Fitting an antibody to a helix-turn-helix surface

A surface made of helices and a short turn poses a mixed chemical problem: its nonpolar side chains need cover, while its charges and exposed backbone groups need partners to replace the water that a binder displaces. The target here is a helix-turn-helix transcriptional regulator from Alphaproteobacteria, and the binder is an antibody Fv, numbered sequentially along each chain. All structures and binding effects described here are computed predictions, not measurements.

The target sequence is: MSELERSQQPESGPARNEGDVTLSPRQTECLFWVQEGKSSRDIGVILGVSHRIVERHVFRACQKLGVKTRLQAVIRARTLGIISDPPRSDRRPRYT

The starting design is: VH: QVQLQQSDAELVKPGASVKISCKASGYTFTDYGIHWVKQKPEQGLEWIGYIQPDNGVTKYNEKFKGKATLTADKSSSTAYMQLNSLTSEDSAVYFCKMIGGGYWGQGTTLTVSS VL: DIVMTQSQKFMSTSLGNRVSVTCKASQNVYFFLAWFQQKPGQSPKTLIYSASNRFSGVPDRFTGSGSGTDFTLTINNVQSEDLAEYFCQQSYSFPLTFGGGTKLEIK

Here is the predicted structure of the unmutated complex.
């Protein structure tokens, strides 16, 4: 892991006297597509990265959110307002 | 530190093929895909497609299916775009771009001239 | 395909001013919007990704805002090196599409 990757990504949103969870922009992108039912391989195609990078982001998002599964991470992230409601099905991204 | 070095400008005849290269350095080549983008004078930017070197997966803009073929060589950290059946409409500057990192190659000018 | 519209093709300003470049998507692209800068004779450079996140090395005077269909790149305290063309791009849906560009001129 490079020293740049070890330097924490910027926190999103201000912390106001609280222990708020802050996800990196890349972690947030991955969870957006997880809520759409996309696999790590599908997300890799959509975002143009290896599925290993996607899985790392999802894993770290789960750690930050205090949950064990990617579904739980999506639910928690939506509850915290980190990600919004899923898109309407008639406008789904083409991922093939 | 991240660098995408593209092959030199090409002058070719109509009907020929060309293969443009994009050599990556300064990062793990298989972690991030490579976009290819076309820029014609006065026509802006068009996305051609991308390739993920890890597994060879490609996506193409439908407009460029049959025109462009994207490949990658992990051992040399190099992505390639082959353009076939060239016409004057293919004359443009072509860029490669690292996905996720936001880095662009310097561009390769293709001139198709009789 | 998602059409990205930059309604102003040209903008003129003076050094030190604030300018805003707008970009409108034909449908919801959420936060999947990037901004690029291209100076004459050069390749594009990434300024902003995910609507509001500055790419490494981009000066703080560049800020991105908006979500959904309406996006803005704001350049505060315009400098002479900001003479360039600015493009938005959506990455929500394939094919990826760019705006038509906005050329910024410095008086």
């Amino acid at each position: 892991m490079s020293e740049l990757e070890r330097s924490q990504q910027p926190e999103s949103g201000p912390a106001r006297n609280e222990g708020d969870v802050t996800l990196s922009p890349r972690q947030t992108e991955c969870l957006f597509w997880v809520q759409e039912g996309k696999s790590s391989r599908d997300i890799g195609v959509i975002l143009g990265v290896s599925h290993r990078i996607v899985e790392r982001h999802v894993f770290r998002a789960c750690q930050k959110l205090g949950v064990k599964t990617r579904l739980q991470a999506v639910i928690r992230a939506r509850t915290l307002g980190i990600i919004s409601d899923p898109p309407r099905s008639d406008r789904r991204p083409r991922y093939t | 530190q991240v660098q995408l070095q593209q092959s030199d400008a090409e002058l070719v005849k109509p009907g020929a093929s060309v293969k443009i290269s994009c050599k990556a350095s300064g990062y793990t080549f298989t972690d991030y895909g490579i976009h290819w983008v076309k820029q014609k004078p006065e026509q802006g930017l068009e996305w051609i497609g991308y390739i993920q070197p890890d597994n060879g997966v490609t996506k193409y803009n439908e407009k460029f299916k049959g025109k462009a073929t994207l490949t990658a060589d992990k051992s040399s950290s190099t992505a390639y775009m082959q353009l076939n059946s060239l016409t004057s409409e293919d004359s443009a500057v072509y860029f490669c771009k690292m996905i996720g990192g936001g880095y662009w190659g310097q561009g390769t000018t293709l001139t198709v001239s009789s | 395909d998602i059409v990205m519209t930059q309604s102003q093709k040209f903008m003129s300003t003076s050094l030190g001013n604030r300018v805003s470049v707008t970009c409108k998507a034909s449908q919801n692209v959420y936060f999947f919007l990037a901004w690029f800068q291209q100076k004459p004779g050069q390749s594009p450079k990434t300024l902003i990704y995910s609507a509001s996140n500055r790419f490494s090395g981009v000066p703080d005077r560049f800020t991105g805002s908006g979500s959904g269909t309406d996006f803005t790149l704001t350049i505060n305290n315009v400098q002479s090196e900001d003479l360039a063309e600015y493009f938005c791009q959506q990455s929500y849906s394939f094919p990826l599409t760019f705006g038509g560009g906005t050329k910024l001129e410095i008086k």

In the starting model, the heavy chain meets the target's G48–S50 turn and its flanking helices, with heavy-chain D31 and D54 both paired with target R52. The light chain lays mostly aromatic side chains along the target helix spanning P25 to W33. Each round mutates the current lead, initially this design, and is compared with it.

In round 1, light-chain F31Y makes the predicted interaction much weaker than that of the current lead. The phenylalanine rests against target T28, E29 and F32, whereas the tyrosine variant cannot be placed reliably. The added hydroxyl may be hard to accommodate here, although no contacts are available to confirm this. The mutation is dropped.

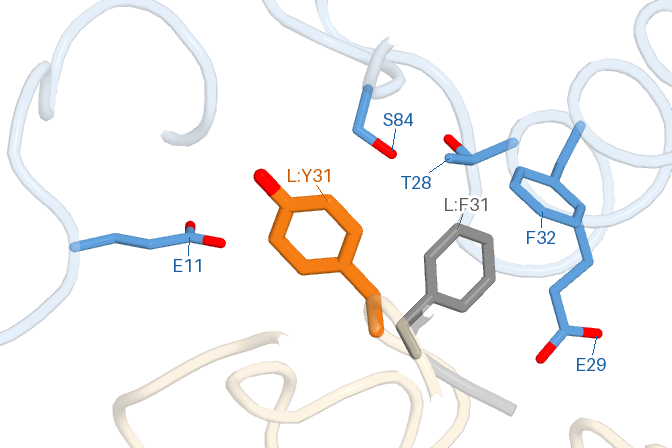
Light-chain F31Y is shown near target T28, E29 and F32, with the old side chain gray, the new one orange and target residues blue. Here and below, any dashes link polar atoms that lie close in one sampled model; the text follows the consensus of the predictions, so the two can differ.

With heavy-chain D54S, in round 2, the binder is predicted to hold the target more loosely. The aspartate touches target S50 and forms a salt bridge with target R52. The variant's position is uncertain, but serine is uncharged, so loss of the ion pair is a plausible cause. D54 stays.

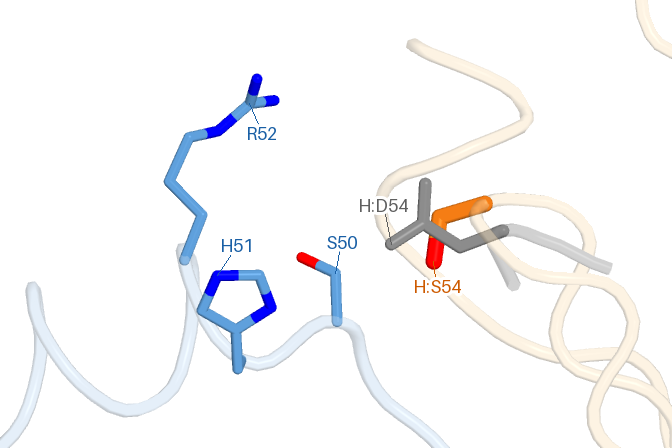
Heavy-chain D54S is shown with target S50, H51 and R52.

Carrying heavy-chain Y50R/D54E and light-chain F94Y, the round 3 binder is expected to fall far short of the current lead. In the lead, heavy-chain Y50 hydrogen-bonds to the backbone of target V45 and covers V45 and G48, heavy-chain D54 pairs with target R52, and light-chain F94 lies against target V45 and I46. No dependable model of the variant emerges, so the loss cannot be traced to any one mutation, and all are discarded.

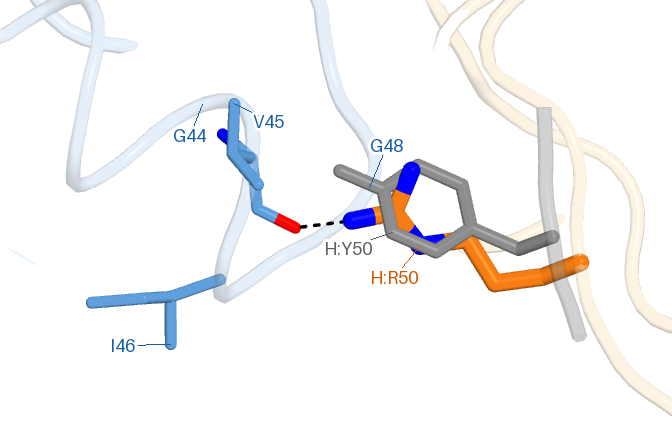
Heavy-chain Y50R is shown with target G44, V45, I46 and G48.

In round 4, the modelled interaction with the heavy-chain G100D variant is essentially unaffected. The glycine's backbone hydrogen bond to target R26 gives way to a salt bridge with the same arginine, but the new carboxylate also sits near target E29. Attraction and repulsion may roughly cancel, and the lead keeps its glycine.

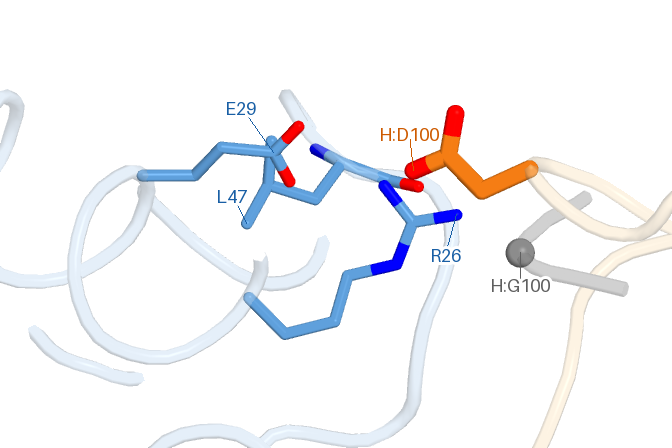
Heavy-chain G100D is shown with target R26, E29 and L47.

Relative to the current lead, heavy-chain I99T in round 5 makes the predicted interaction much stronger. Isoleucine, in CDR-H3, only presses against target G48. Threonine retains that contact and adds a hydrogen bond to the G48 backbone. Glycine offers little nonpolar surface and leaves its peptide groups accessible, which probably explains the advantage of a compact side chain bearing a hydroxyl. This variant becomes the current lead.

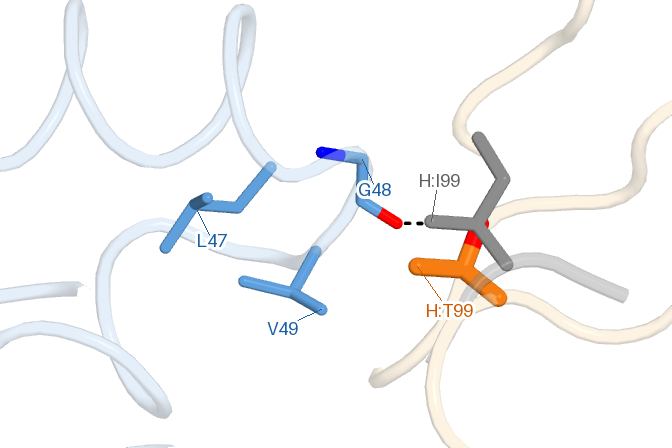
Heavy-chain I99T is shown with target L47, G48 and V49.

With heavy-chain G101P, in round 6, computed binding is much like that of the current lead. Neither residue makes lasting contact with the target. The neighbouring heavy-chain G100 loses its backbone hydrogen bond to target R26, which suggests that this bond is dispensable or compensated. The proline is not adopted in this round.

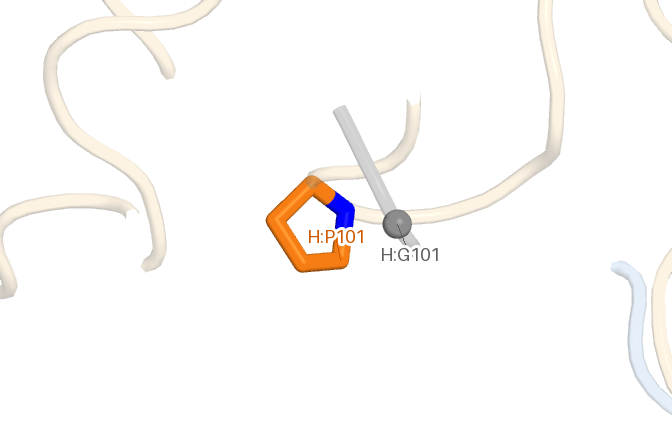
Heavy-chain G101P is shown with the old binder laid onto the new pose and no target residue close enough to draw.

With light-chain N53A included, the round 7 binder is expected to outbind the current lead. Both asparagine and alanine touch target P25 from CDR-L2, so the contacts alone do not explain the gain. A methyl group may suit the nonpolar proline ring better than an amide that sheds water without gaining a partner. The alanine joins heavy-chain T99 in the new lead.

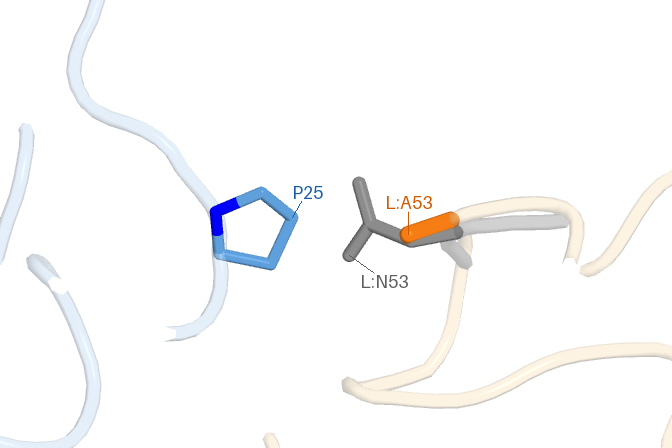
Light-chain N53A is shown beside target P25.

In round 8, the predicted interaction suffers with heavy-chain Y50R/G100R and light-chain Y49R. Heavy-chain R50 reproduces the tyrosine's hydrogen bond to target V45 and its contact with G48. Heavy-chain R100, however, only grazes target S2, E3 and R26, without the glycine's hydrogen bond. Light-chain R49 replaces a ring lying on target P25 and R26 with a positive charge beside R26. The binder also shifts, and heavy-chain D54 loses its salt bridge to target R52. Repulsion may contribute, though no single mutation is isolated, and the lead is unchanged.

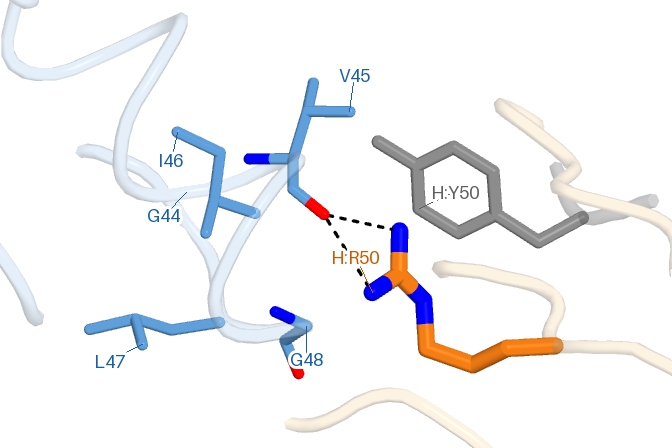
Heavy-chain Y50R is shown with the target stretch from G44 to G48.

Heavy-chain G56D, in round 9, makes the modelled interaction neither stronger nor weaker. This CDR-H2 position has no persistent contact with the target as either glycine or aspartate, so the added charge apparently finds no partner. It is not carried forward.

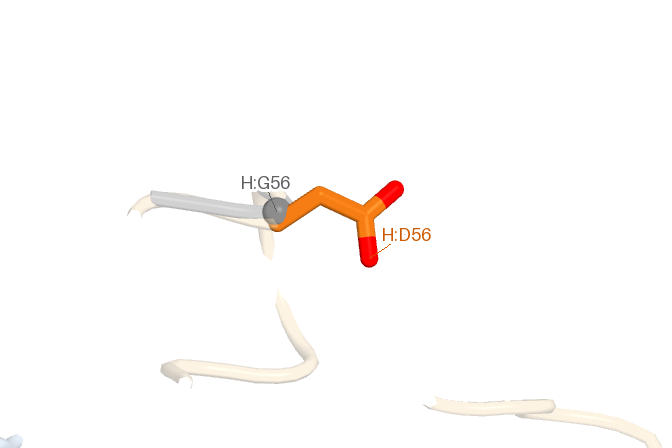
Heavy-chain G56D is shown with the old binder laid onto the new pose and no target residue within drawing range.

With heavy-chain Y50P/G100R and light-chain Y92F, in round 10, the binder is predicted to hold the target far more loosely. Heavy-chain P50 loses both the hydrogen bond to target V45 and the contact with G48, while heavy-chain R100 merely brushes target R26 in place of a hydrogen bond. Light-chain F92 still lies on target F32 and W33, as the tyrosine does. The heavy-chain changes are thus the likelier causes, but the whole set is rejected.

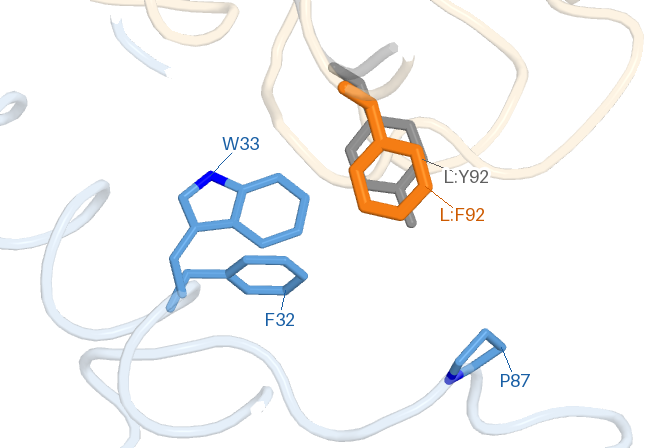
Light-chain Y92F is shown with target F32, W33 and P87.

With light-chain F55A included, the round 11 binder is expected to track the current lead closely. Neither side chain engages the target consistently. The binder moves and heavy-chain G100 again gives up its hydrogen bond to target R26, with little apparent cost. The lead retains its phenylalanine.

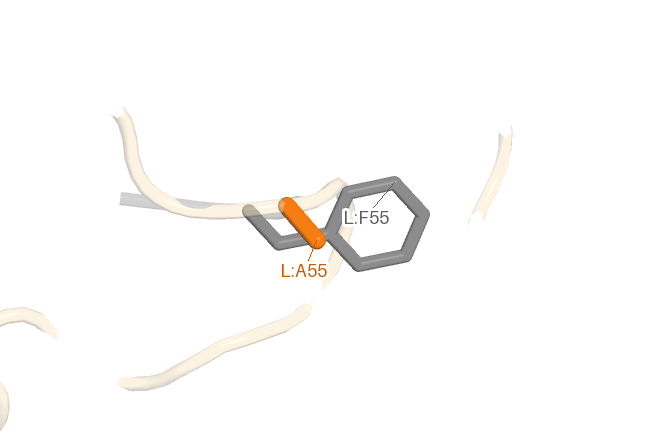
Light-chain F55A is shown with no target residue near enough to draw.

In round 12, the computed interaction suffers with heavy-chain Y50M/G100W and light-chain Y30L. Heavy-chain M50 still touches target G48 but lacks the hydrogen bond to V45. Heavy-chain W100 trades the glycine's hydrogen bond for packing against target R26, L47, V49, I53 and H57, and light-chain L30 keeps the tyrosine's contacts with target F32 and P87. As the binder shifts, light-chain F31 leaves target F32, while new contacts appear elsewhere, including a hydrogen bond from heavy-chain Q52 to the backbone of target V49. The broader contact may not repay the disturbed fit, and none of these mutations is kept.

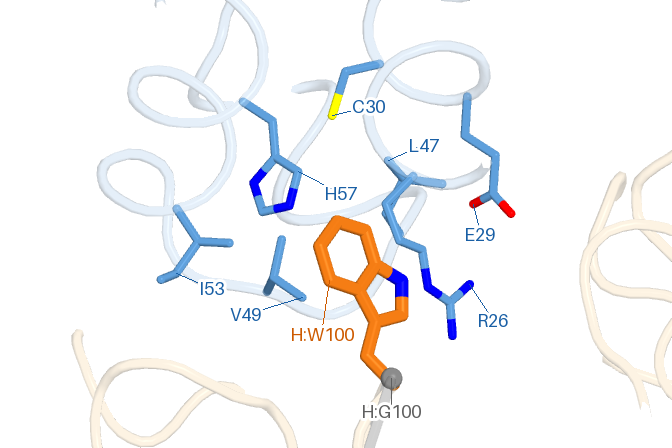
Heavy-chain G100W is shown with target residues including R26, L47, V49, I53 and H57.

Relative to the current lead, heavy-chain T99H with light-chain V29I/A53S, in round 13, makes the predicted interaction much weaker. The histidine touches target L47 and G48, but hydrogen-bonds to the backbone of L47 instead of G48, and the binder is displaced. Light-chain position 29 stays clear of the target, and light-chain S53 touches target P25 as alanine does. The imidazole may be too bulky for the turn, although the light-chain changes could also matter. The lead stands.

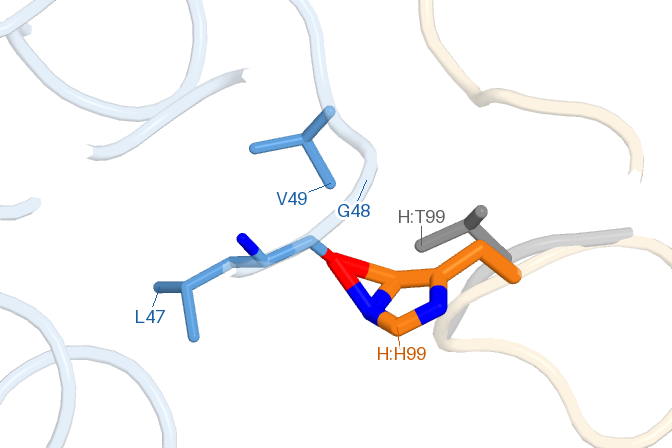
Heavy-chain T99H is shown with target L47, G48 and V49, with the old binder laid onto the new pose.

With heavy-chain Q52L/K59P/G101P, in round 14, the binder is predicted to hold the target more tightly. Leucine extends the glutamine's contact with target V49 to S50. P59 scarcely reaches target V45, on which the lysine rests, and P101 comes into marginal contact with target R26. Heavy-chain D31 gains a hydrogen bond to target S50, and heavy-chain T99 gains one to the backbone of target L47, while heavy-chain G100 loses its bond to target R26 and light-chain Y49 no longer packs there. Closer seating on the turn plausibly explains the gain. G101P alone is neutral in round 6, which points toward the CDR-H2 pair without separating them. All three enter the new lead.

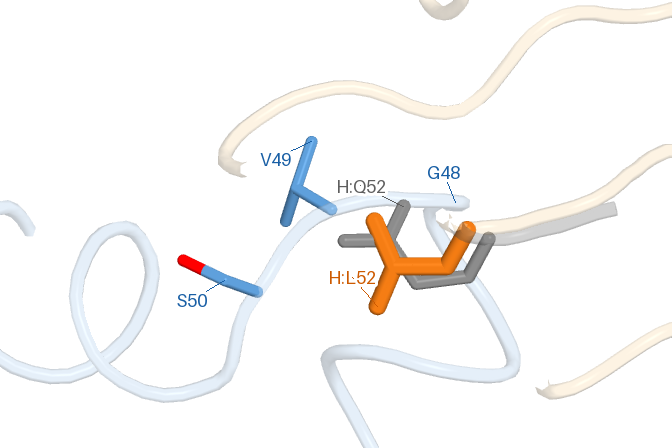
Heavy-chain Q52L is shown with target G48, V49 and S50.

Carrying heavy-chain P101G and light-chain V29I/L96H, the round 15 binder is expected to perform much like the current lead. None of the new residues holds a contact with the target. Heavy-chain G100 and light-chain Y49 regain their interactions with target R26, while heavy-chain T99 exchanges its hydrogen bond to target L47 for packing on V49. These changes appear to balance, and the lead is retained.

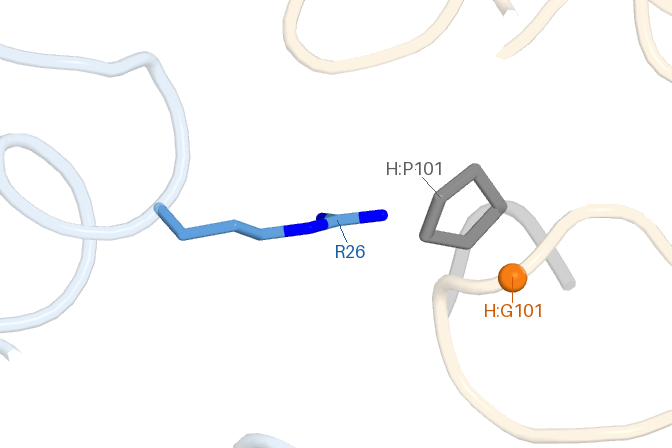
Heavy-chain P101G is shown with target R26.

The best design overall is that of round 14, with heavy-chain Q52L/K59P/I99T/G101P and light-chain N53A. Its interface is modelled with confidence, and it is predicted to bind far better than the starting design.

Its sequence is: VH: QVQLQQSDAELVKPGASVKISCKASGYTFTDYGIHWVKQKPEQGLEWIGYILPDNGVTPYNEKFKGKATLTADKSSSTAYMQLNSLTSEDSAVYFCKMTGPGYWGQGTTLTVSS VL: DIVMTQSQKFMSTSLGNRVSVTCKASQNVYFFLAWFQQKPGQSPKTLIYSASARFSGVPDRFTGSGSGTDFTLTINNVQSEDLAEYFCQQSYSFPLTFGGGTKLEIK

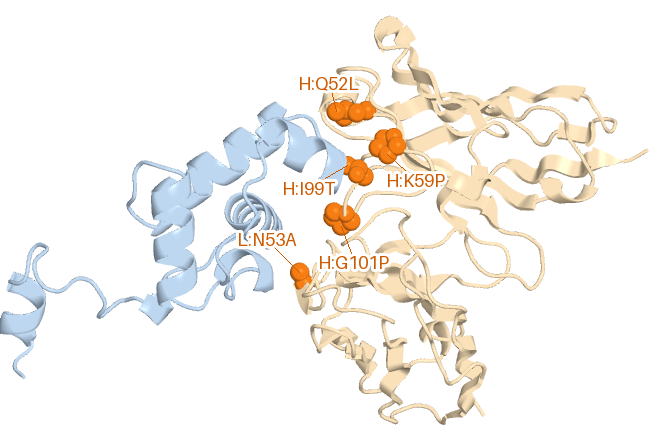
The final complex is shown with the target pale blue, the binder pale orange and side chains that differ from the start as orange spheres.

The predictions favor a binder that satisfies the backbone of the target's turn. A small hydroxyl side chain at heavy-chain 99 bonds to target L47 and G48, supported by the heavy-chain G33 backbone at G48 and heavy-chain Y50 at V45. Leucine at heavy-chain 52 covers target V49 and S50, although its benefit is seen only in combination, and aspartates at heavy-chain 31 and 54 meet target R52. The light chain supplies aromatic cover, with Y30, F31, F32 and Y92 around target F32 and W33, and F94 on target V45 and I46. Light-chain S50 bonds to target E29, and a small nonpolar residue is preferred at light-chain 53, beside target P25.

The models argue against tyrosine at light-chain 31 and against removing the charge at heavy-chain 54. Less firmly, since the evidence comes from combined mutations, they disfavor replacing heavy-chain Y50, adding bulk at heavy-chain 99 or 100, and placing positive charge near target R26.